Client: A loop tryptophan stands out at this site on a winged helix-turn-helix domain-containing protein from an unclassified Sulfuricurvum.

The target sequence is MTPTTKRTGMVQTVLEWLKSGREITALEAARMWDELNLRNKISILRADGWPIHSREEKHNGKVFKVYFLDGCKNA

The starting nanobody is QVQLQESGGGLVQAGGSLRLSCAASGSISAIQGSGWYRQAPGKQRELVAVIPKTWTYYADSVKGRFTISRDNAKNTVYLQMDSLRPEDTAVYYCNASQRGGTYRFYWGQGTQVTVSS

Here is the predicted structure of the unmutated complex.
Amino acid sequence: MTPTTKRTGMVQTVLEWLKSGREITALEAARMWDELNLRNKISILRADGWPIHSREEKHNGKVFKVYFLDGCKNA
Amino acid sequence: QVQLQESGGGLVQAGGSLRLSCAASGSISAIQGSGWYRQAPGKQRELVAVIPKTWTYYADSVKGRFTISRDNAKNTVYLQMDSLRPEDTAVYYCNASQRGGTYRFYWGQGTQVTVSS
Repeated sequence: MTPTTKRTGMVQTVLEWLKSGREITALEAARMWDELNLRNKISILRADGWPIHSREEKHNGKVFKVYFLDGCKNA
Repeated sequence: QVQLQESGGGLVQAGGSLRLSCAASGSISAIQGSGWYRQAPGKQRELVAVIPKTWTYYADSVKGRFTISRDNAKNTVYLQMDSLRPEDTAVYYCNASQRGGTYRFYWGQGTQVTVSS
């Protein structure tokens, strides 16, 4: 079966990370992969149909998004 | 808005089969992906299967036993569950994702699947 869109590089890296049950933030993507535009990669995956959820977390007065596939509670 | 209605759950002996249905209504033209999640008591809700358009995804725990499919004429997504095990016992939720000005998810109310040993 041919995928709808060939995903290579960082988009695929993000997808495989999320498929393993892990979460990801922009800070983590920058630190682990030098990826400075996680939001764009999430948008590509969402457009392809992956049900990537997000929640906001607050640390030291700053709000950031956490993205995930699994572990969604109370939609 | 999109409304999702699950059906087809029930009690089944291990090794048996069930087919779940998820009928979609409302503003369904903007739906990009559909799928099934499940939640067992005391566990987090987990993704089971996804079917947006031409591809499918299955969690490792159900590969080879579950099949997701879509009947576009009925706006219905199915989950065929074969070789059921007691650990498949859960409330199964249909889900649809929608892109627009705001990325949104829609959920059904859930249908109970109970697999007895």

How does the binder meet that tryptophan?

Consultant: Numbering each chain sequentially, not by an antibody scheme, it is target Trp50. The binder's CDR2 and CDR3 loops lie against the stretch around it, from Arg46 to His53, while its framework reaches target Pro51, His53 and the loop from Asp70 to Cys72. All structures and binding changes here are a computational model's predictions, not observations. Each mutant is compared with the template, the best design so far.

Client: Take Q32T, W55F, R99L and F105L. Binder Gln32 grazes target Arg46 and Ala47, and binder Arg99 has no steady partner. Binder Trp55 covers target Asp48 to Trp50, hydrogen bonding to Asp48, and binder Phe105 lies along target Pro51, Ile52 and His53.

Consultant: This mutant ranks lower. It has no reliable placement on the target, so the contacts cannot say which edit is responsible.

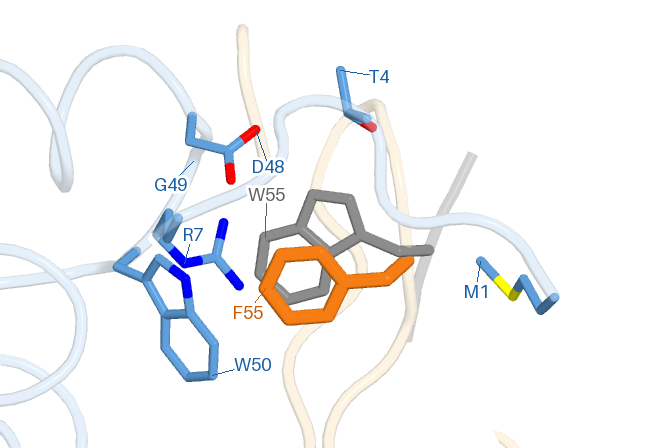
W55F is overlaid on the template's pose near target Asp48, Gly49 and Trp50, with the old side chain gray, the new one orange and target residues blue. Here and below, any dashes link polar atoms that lie close in one sampled model; the description keeps to bonds found in a majority of the models.

Client: What about T56F, Y57F, Y103L and F105Y? Binder Thr56 has no steady contact, Tyr57 rests on target Lys19 and Trp50, and Phe105 on target Pro51 to His53. Binder Tyr103 leans on target Arg46 and hydrogen bonds to the Trp50 backbone.

Consultant: Predicted affinity falls sharply, and no dependable pose emerges. Leucine cannot replace the tyrosine's side-chain hydrogen bond, which is one possible cause among several.

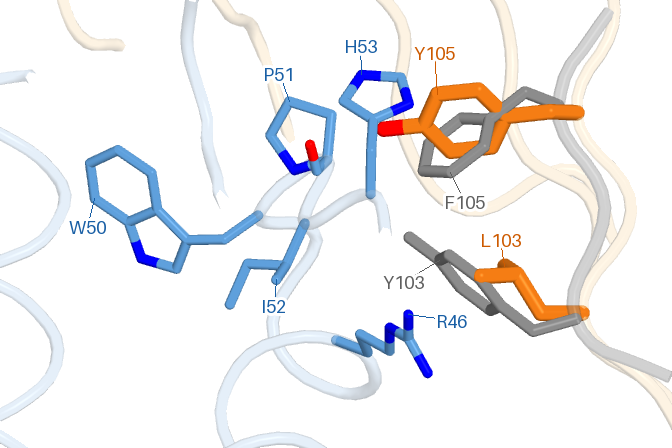
F105Y and Y103L are overlaid on the template's pose beside target Arg46 and Trp50 to His53.

Client: Next are Q32L, S34T, W55F and Y57F. In CDR1, Gln32 brushes target Arg46 and Ala47, and Ser34 lacks a steady partner. In CDR2, Trp55 bonds to target Asp48 and covers Asp48 to Trp50, while Tyr57 meets target Lys19 and Trp50.

Consultant: The mutant ranks higher and becomes the template, with all four edits. Binder Leu32 settles against target Ala47, Phe55 against target Trp50, and Phe57 keeps the tyrosine's partners; Thr34 makes no steady contact. Nonpolar packing may outweigh the lost hydrogen bonds to Asp48, though no single edit can take the credit.

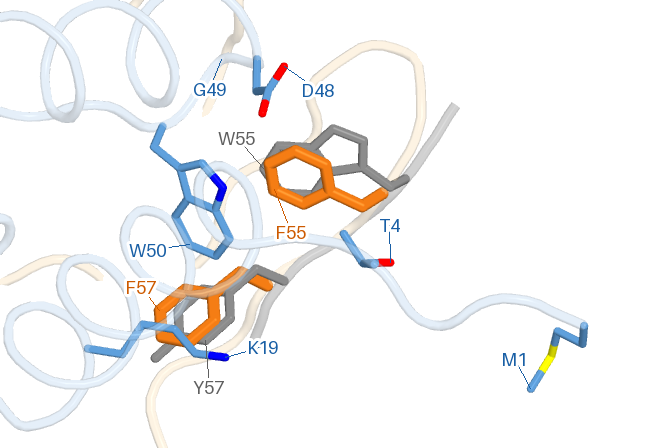
W55F and Y57F appear with target Lys19, Asp48, Gly49 and Trp50.

Client: And Y103R with F105Q? Binder Tyr103 touches target Arg46 and now bonds to the backbones of both Trp50 and Ile52. Binder Phe105 covers target Pro51 to His53.

Consultant: It ranks far lower, with no trustworthy pose. Flexible polar side chains probably replace these rings poorly, and the new arginine may be repelled by target Arg46.

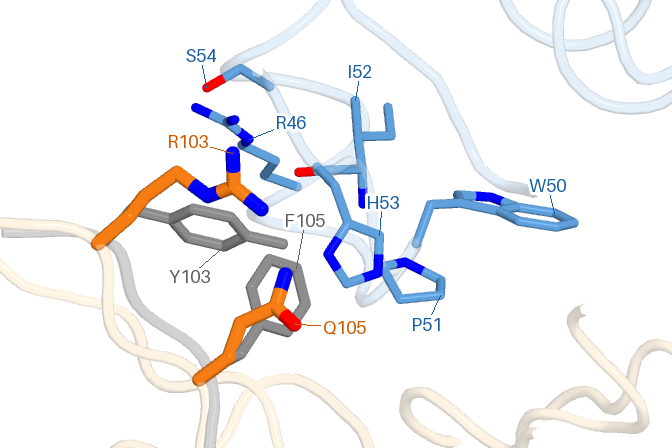
Y103R and F105Q are overlaid on the template's pose near target Arg46 and Trp50 to Ser54.

Client: Consider L32A, F55Y, S97D and Y103F. Binder Leu32 touches target Ala47, Phe55 meets target Trp50, Ser97 skims target Gly49, and Tyr103 holds the target's Arg46 and backbone.

Consultant: Predicted affinity falls steeply, and the placement is uncertain. Reduced packing at binder position 32 or the missing hydroxyl at 103 could contribute, as could either new polar group.

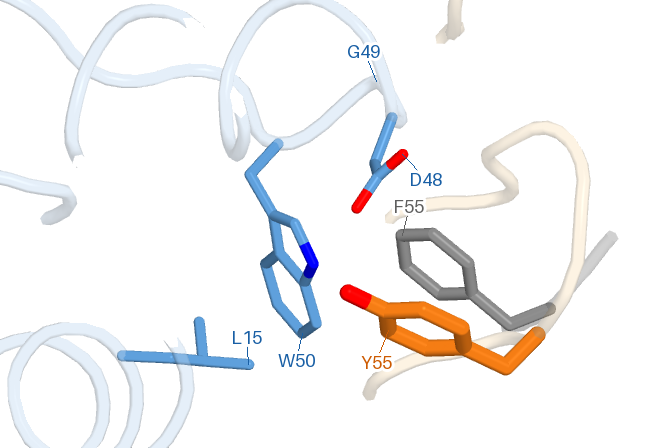
F55Y is overlaid on the template's pose by target Asp48, Gly49 and Trp50.

Client: How about F55W, F57W, Y103F and F105M? Binder Phe55 and Phe57 share target Trp50, the latter also reaching Lys19. Binder Tyr103 engages the target's Arg46 and backbone, and Phe105 its Pro51 to His53.

Consultant: This one ranks lower. Binder Trp57 and Met105 keep the old partners, and framework Leu47 gains target Leu69, but Trp55 only grazes target Asp48 and Trp50. Binder Phe103 stays on Arg46 without the backbone hydrogen bonds. That loss and the looser packing at 55 are plausible causes.

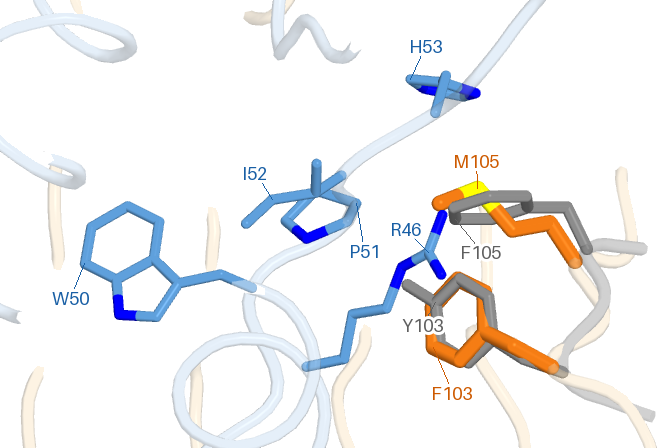
F105M and Y103F are shown with target Arg46 and Trp50 to His53.

Client: What of L32V, G33E, P52L and F105L? Binder Leu32 sits on target Ala47 and Phe105 on target Pro51 to His53. Binder Pro52 presses on target Gly49, which binder Gly33 just reaches.

Consultant: The mutant ranks far lower and finds no convincing pose. Larger side chains at binder positions 33 and 52 may crowd the target loop, although neither is changed alone here.

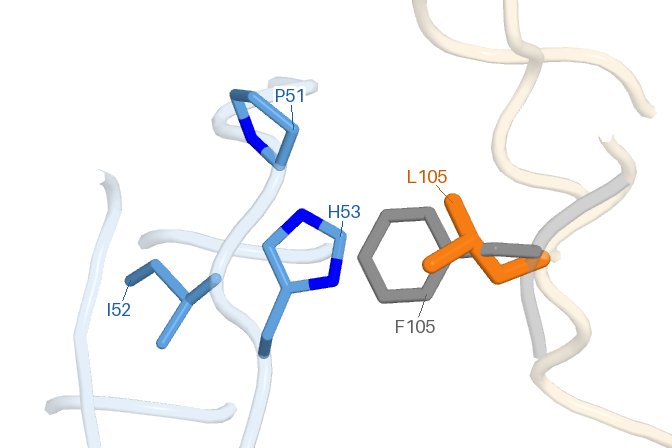
F105L is overlaid on the template's pose against target Pro51, Ile52 and His53.

Client: Suppose Y103W comes alone, replacing the binder tyrosine that lies on target Arg46 and bonds to the Trp50 and Ile52 backbone.

Consultant: There is a large fall in predicted affinity, with no reliable pose. An aromatic ring is evidently not enough: tryptophan is bulkier and probably cannot put a hydrogen-bonding group where the hydroxyl sits.

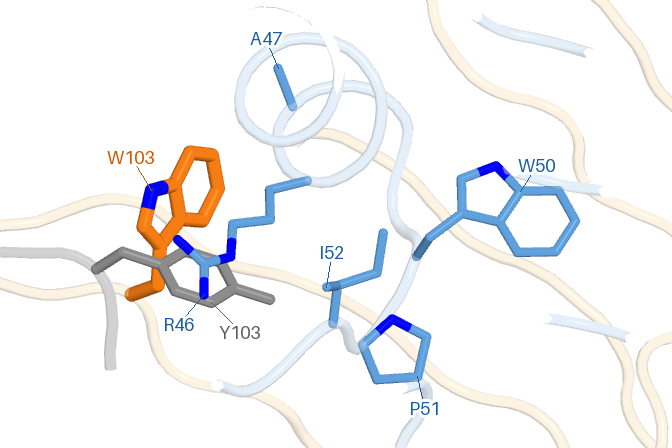
Y103W is drawn among target Arg46, Ala47 and Trp50 to Ile52.

Client: And F57E with Y103T? Binder Phe57 rests on target Lys19 and Trp50, and Tyr103 engages the target's Arg46 and backbone.

Consultant: The pair ranks far lower, and its pose is unresolved. Glutamate could in principle pair with Lys19, but losing both rings probably costs more than any such attraction returns.

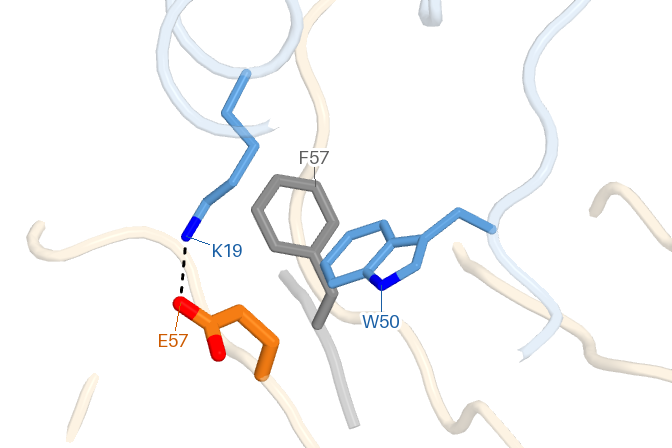
F57E is shown beside target Lys19 and Trp50.

Client: What does L32G do, given that binder Leu32 lies against target Ala47?

Consultant: Predicted affinity falls a long way, and the binder has no settled placement. This isolated edit suggests that the leucine matters, whether by covering that small nonpolar spot on the helix or by keeping CDR1 less flexible than glycine does.

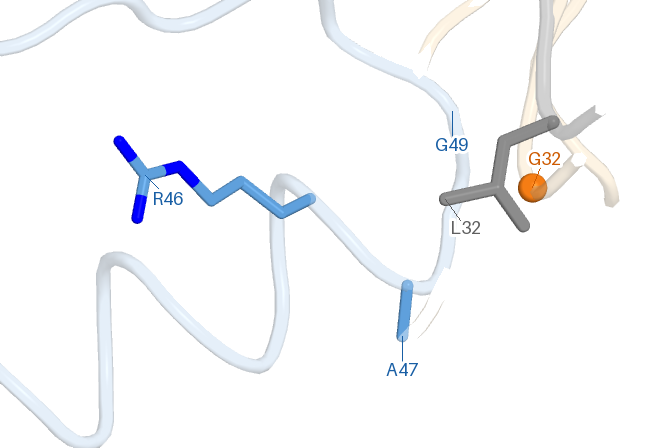
L32G appears with target Arg46, Ala47 and Gly49.

Client: Take F55W and S97R. Binder Phe55 contacts target Trp50, and binder Ser97 lightly touches target Gly49.

Consultant: This mutant ranks far lower, without a dependable pose. Tryptophan at 55 is compatible with docking in the starting design, so suspicion leans toward the long, charged arginine, though the edits are not separated.

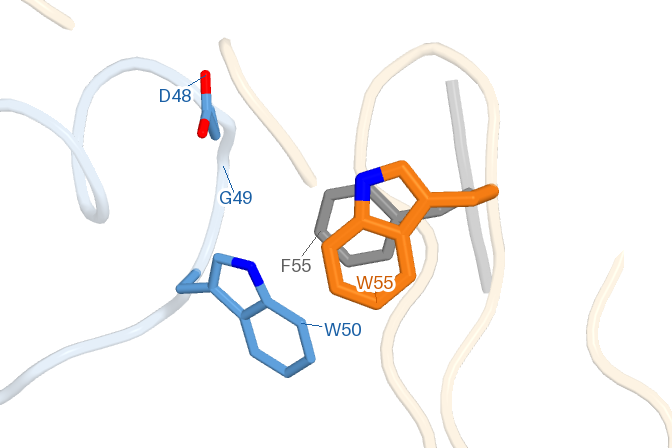
F55W is overlaid on the template's pose near target Asp48, Gly49 and Trp50.

Client: What about P52G? That proline in the binder's CDR2 sits against target Gly49.

Consultant: Predicted affinity rises, and the edit joins the template. Binder Gly52 only brushes target Asp48 and Gly49, but binder Phe55 gains Gly49 and now spans Asp48 to Trp50. Removing the rigid proline probably lets CDR2 settle more closely, so the benefit may come through a neighbour.

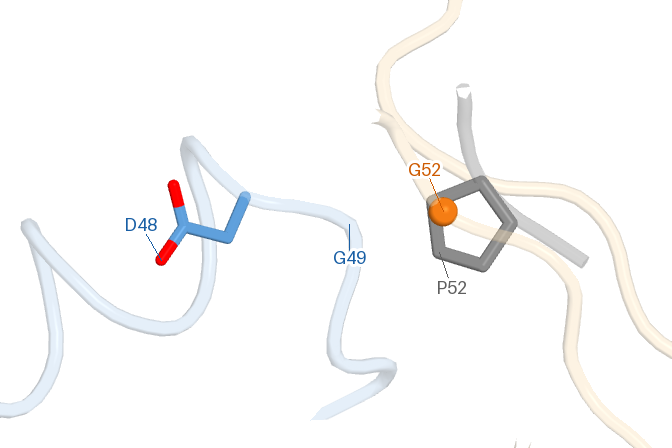
P52G is shown next to target Asp48 and Gly49.

Client: Now G33R, F55L, F57A and Y103L. Binder Gly33 skims target Gly49, Phe55 covers target Asp48 to Trp50, Phe57 meets target Lys19 and Trp50, and Tyr103 holds the target's Arg46 and backbone.

Consultant: It ranks far lower, with no credible pose. Stripping three aromatic rings from around target Trp50 probably removes much of the fit, and arginine may not find room at 33.

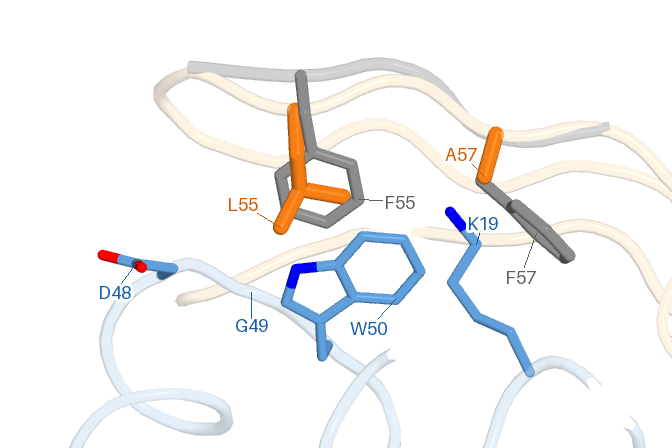
F55L and F57A are overlaid on the template's pose by target Lys19 and Asp48 to Trp50.

Client: How does Y103W fare on this template? Binder Tyr103 still touches target Arg46 and bonds to the Trp50 and Ile52 backbone.

Consultant: Predicted affinity falls. Binder Trp103 lies on target Arg46 and Ala47, and target Leu69 gains a backbone hydrogen bond from framework Tyr37 and packing from framework Leu47. The tyrosine's hydrogen bonds are gone, however, and the added contacts apparently do not make up for them.

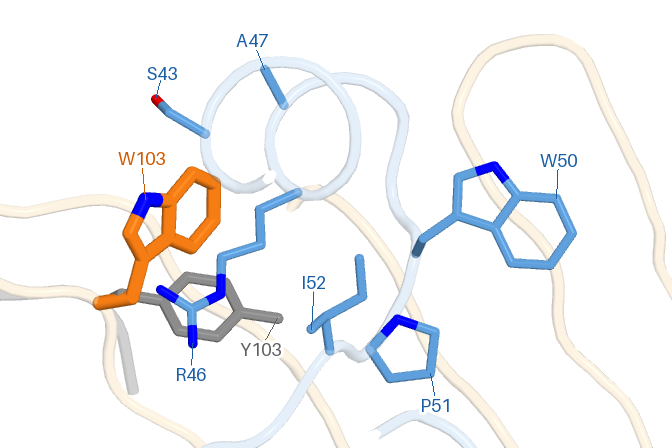
Y103W appears among target Ser43, Arg46, Ala47 and Trp50 to Ile52.

Client: And F55Y alone, where binder Phe55 lies across target Asp48, Gly49 and Trp50?

Consultant: The mutant ranks far lower. Binder Tyr55 hydrogen bonds to the backbone of that stretch and rests on Asp48 and Trp50. Framework Leu47 gains target Pro51, and framework Trp107 gains target His53 and Cys72. Yet binder Lys53 loses its backbone bond to target Asp48, and binder Tyr37 its packing on target Asp70. Accommodating the hydroxyl may shift the binder, so new hydrogen bonds need not mean a better fit.

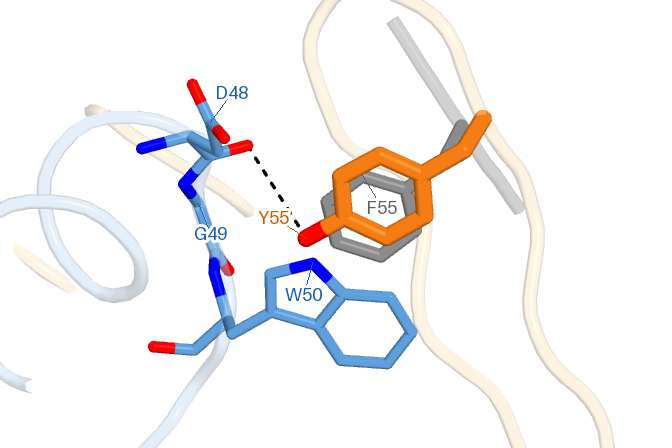
F55Y is drawn with target Asp48, Gly49 and Trp50.

Client: Consider L32V, G33D, F55L and Y103K. Binder Leu32 meets target Ala47, Gly33 grazes target Gly49, Phe55 spans target Asp48 to Trp50, and Tyr103 engages the target's Arg46 and backbone.

Consultant: Predicted affinity falls heavily, leaving no clear pose. Besides the lost rings, like charges may be at fault, with the new aspartate near target Asp48 and the lysine near target Arg46.

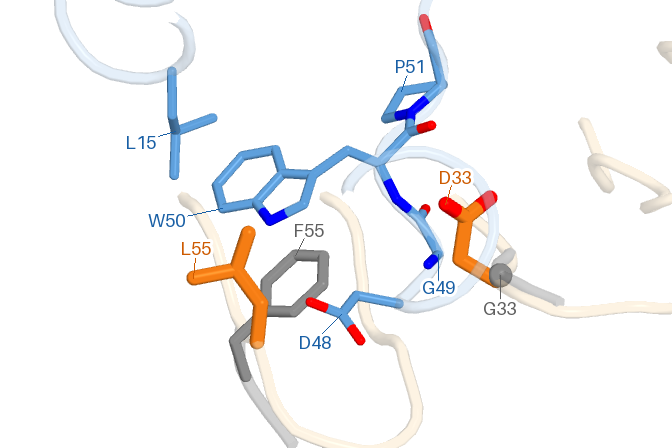
F55L and G33D are overlaid on the template's pose beside target Asp48 to Pro51.

Client: What happens with F55G, which removes the binder ring covering target Asp48 to Trp50?

Consultant: It ranks lower. Binder Gly55 has no steady contact; framework Leu47 picks up target Pro51 and Leu69, while framework Tyr37 loses target Asp70. Lost ring packing is the likely cost. The fall is smaller than with tyrosine, suggesting that a gap here is easier to bear than an ill-suited polar group.

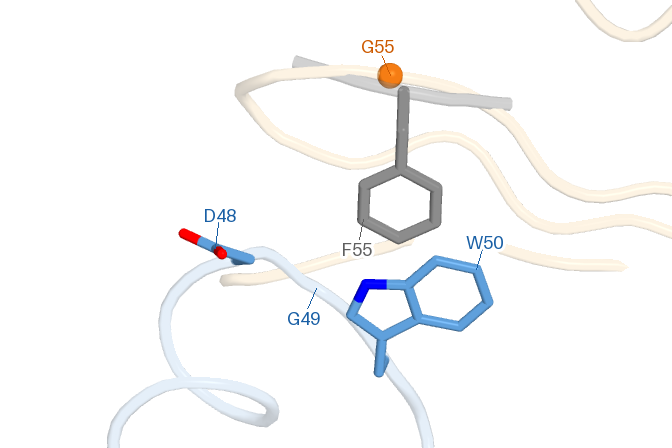
F55G is shown by target Asp48, Gly49 and Trp50.

Client: Next are L32N, G52K, S97N and Y103I. Binder Leu32 rests on target Ala47, Gly52 brushes target Asp48 and Gly49, Ser97 skims target Gly49, and Tyr103 holds the target's Arg46 and backbone.

Consultant: This combination ranks far lower and cannot be placed reliably. It alters binder positions 32, 52 and 103, each sensitive to a single edit, so several losses may add up.

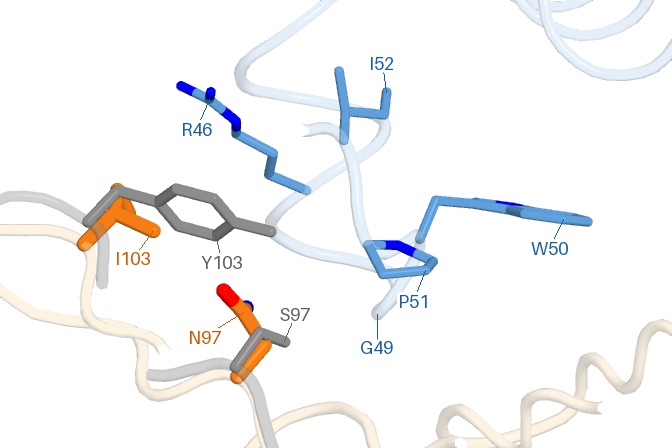
Y103I and S97N are overlaid on the template's pose near target Arg46 and Gly49 to Ile52.

Client: What about A30G and Q98H? Neither binder Ala30 in CDR1 nor Gln98 in CDR3 has a steady target contact.

Consultant: Predicted affinity rises, and both edits enter the template. Neither new residue touches the target steadily, so the contacts do not explain the gain. An effect on loop shape is possible.

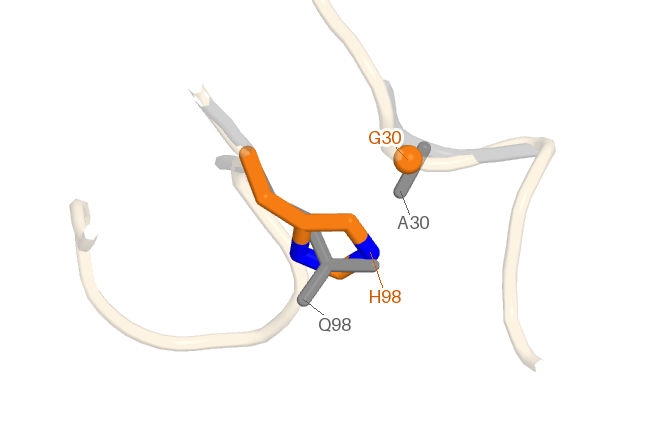
A30G and Q98H are shown with no target residue close enough to draw.

Client: Which design is best overall?

Consultant: The one carrying A30G, Q32L, S34T, P52G, W55F, Y57F and Q98H. It ranks far higher than the start, and its interface is predicted with confidence.

Its sequence is QVQLQESGGGLVQAGGSLRLSCAASGSISGILGTGWYRQAPGKQRELVAVIGKTFTFYADSVKGRFTISRDNAKNTVYLQMDSLRPEDTAVYYCNASHRGGTYRFYWGQGTQVTVSS

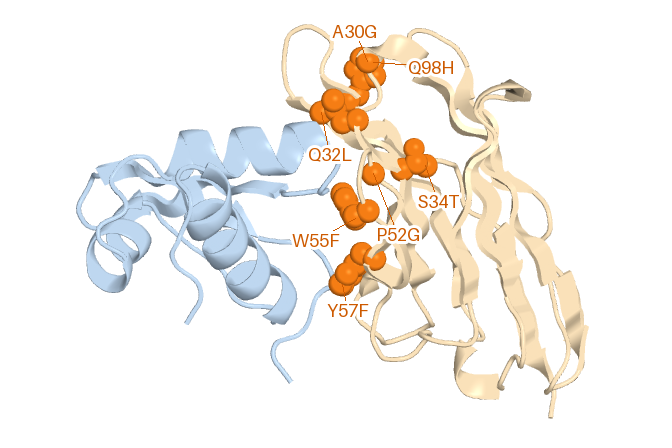
The whole final complex has the target in pale blue and the binder in pale orange, with side chains that differ from the start as orange spheres.

Client: So what does this target want from a binder?

Consultant: The predictions favor nonpolar packing around target Trp50, with well-placed hydrogen bonds to the nearby backbone. In CDR3 they favor Tyr103, whose ring meets target Arg46 while it bonds to the Trp50 and Ile52 backbone; every mutant replacing it ranks lower. Binder Phe105 covers target Pro51 to His53, and Phe57 meets target Lys19, Trp50 and Cys72, though neither position is tested alone.

At binder position 55 they favor phenylalanine over tyrosine or glycine, at 52 glycine over proline, and at 32 a leucine against target Ala47. In the best design, binder Lys53 and Thr54 hydrogen bond to target Asp48, and binder Val50 touches target Pro51. The framework also takes part: Tyr37 rests on target Asp70, Arg45 forms a salt bridge with that aspartate, Leu47 bonds to the backbone of target Gly71, and Gln44 bonds to target Lys73.

The predictions disfavor stripping away the aromatic rings, adding a hydroxyl at binder position 55 or removing the side chain at 32. Charged or larger residues at 33 and 97, close to target Gly49, also look best avoided, although that evidence comes only from combined edits.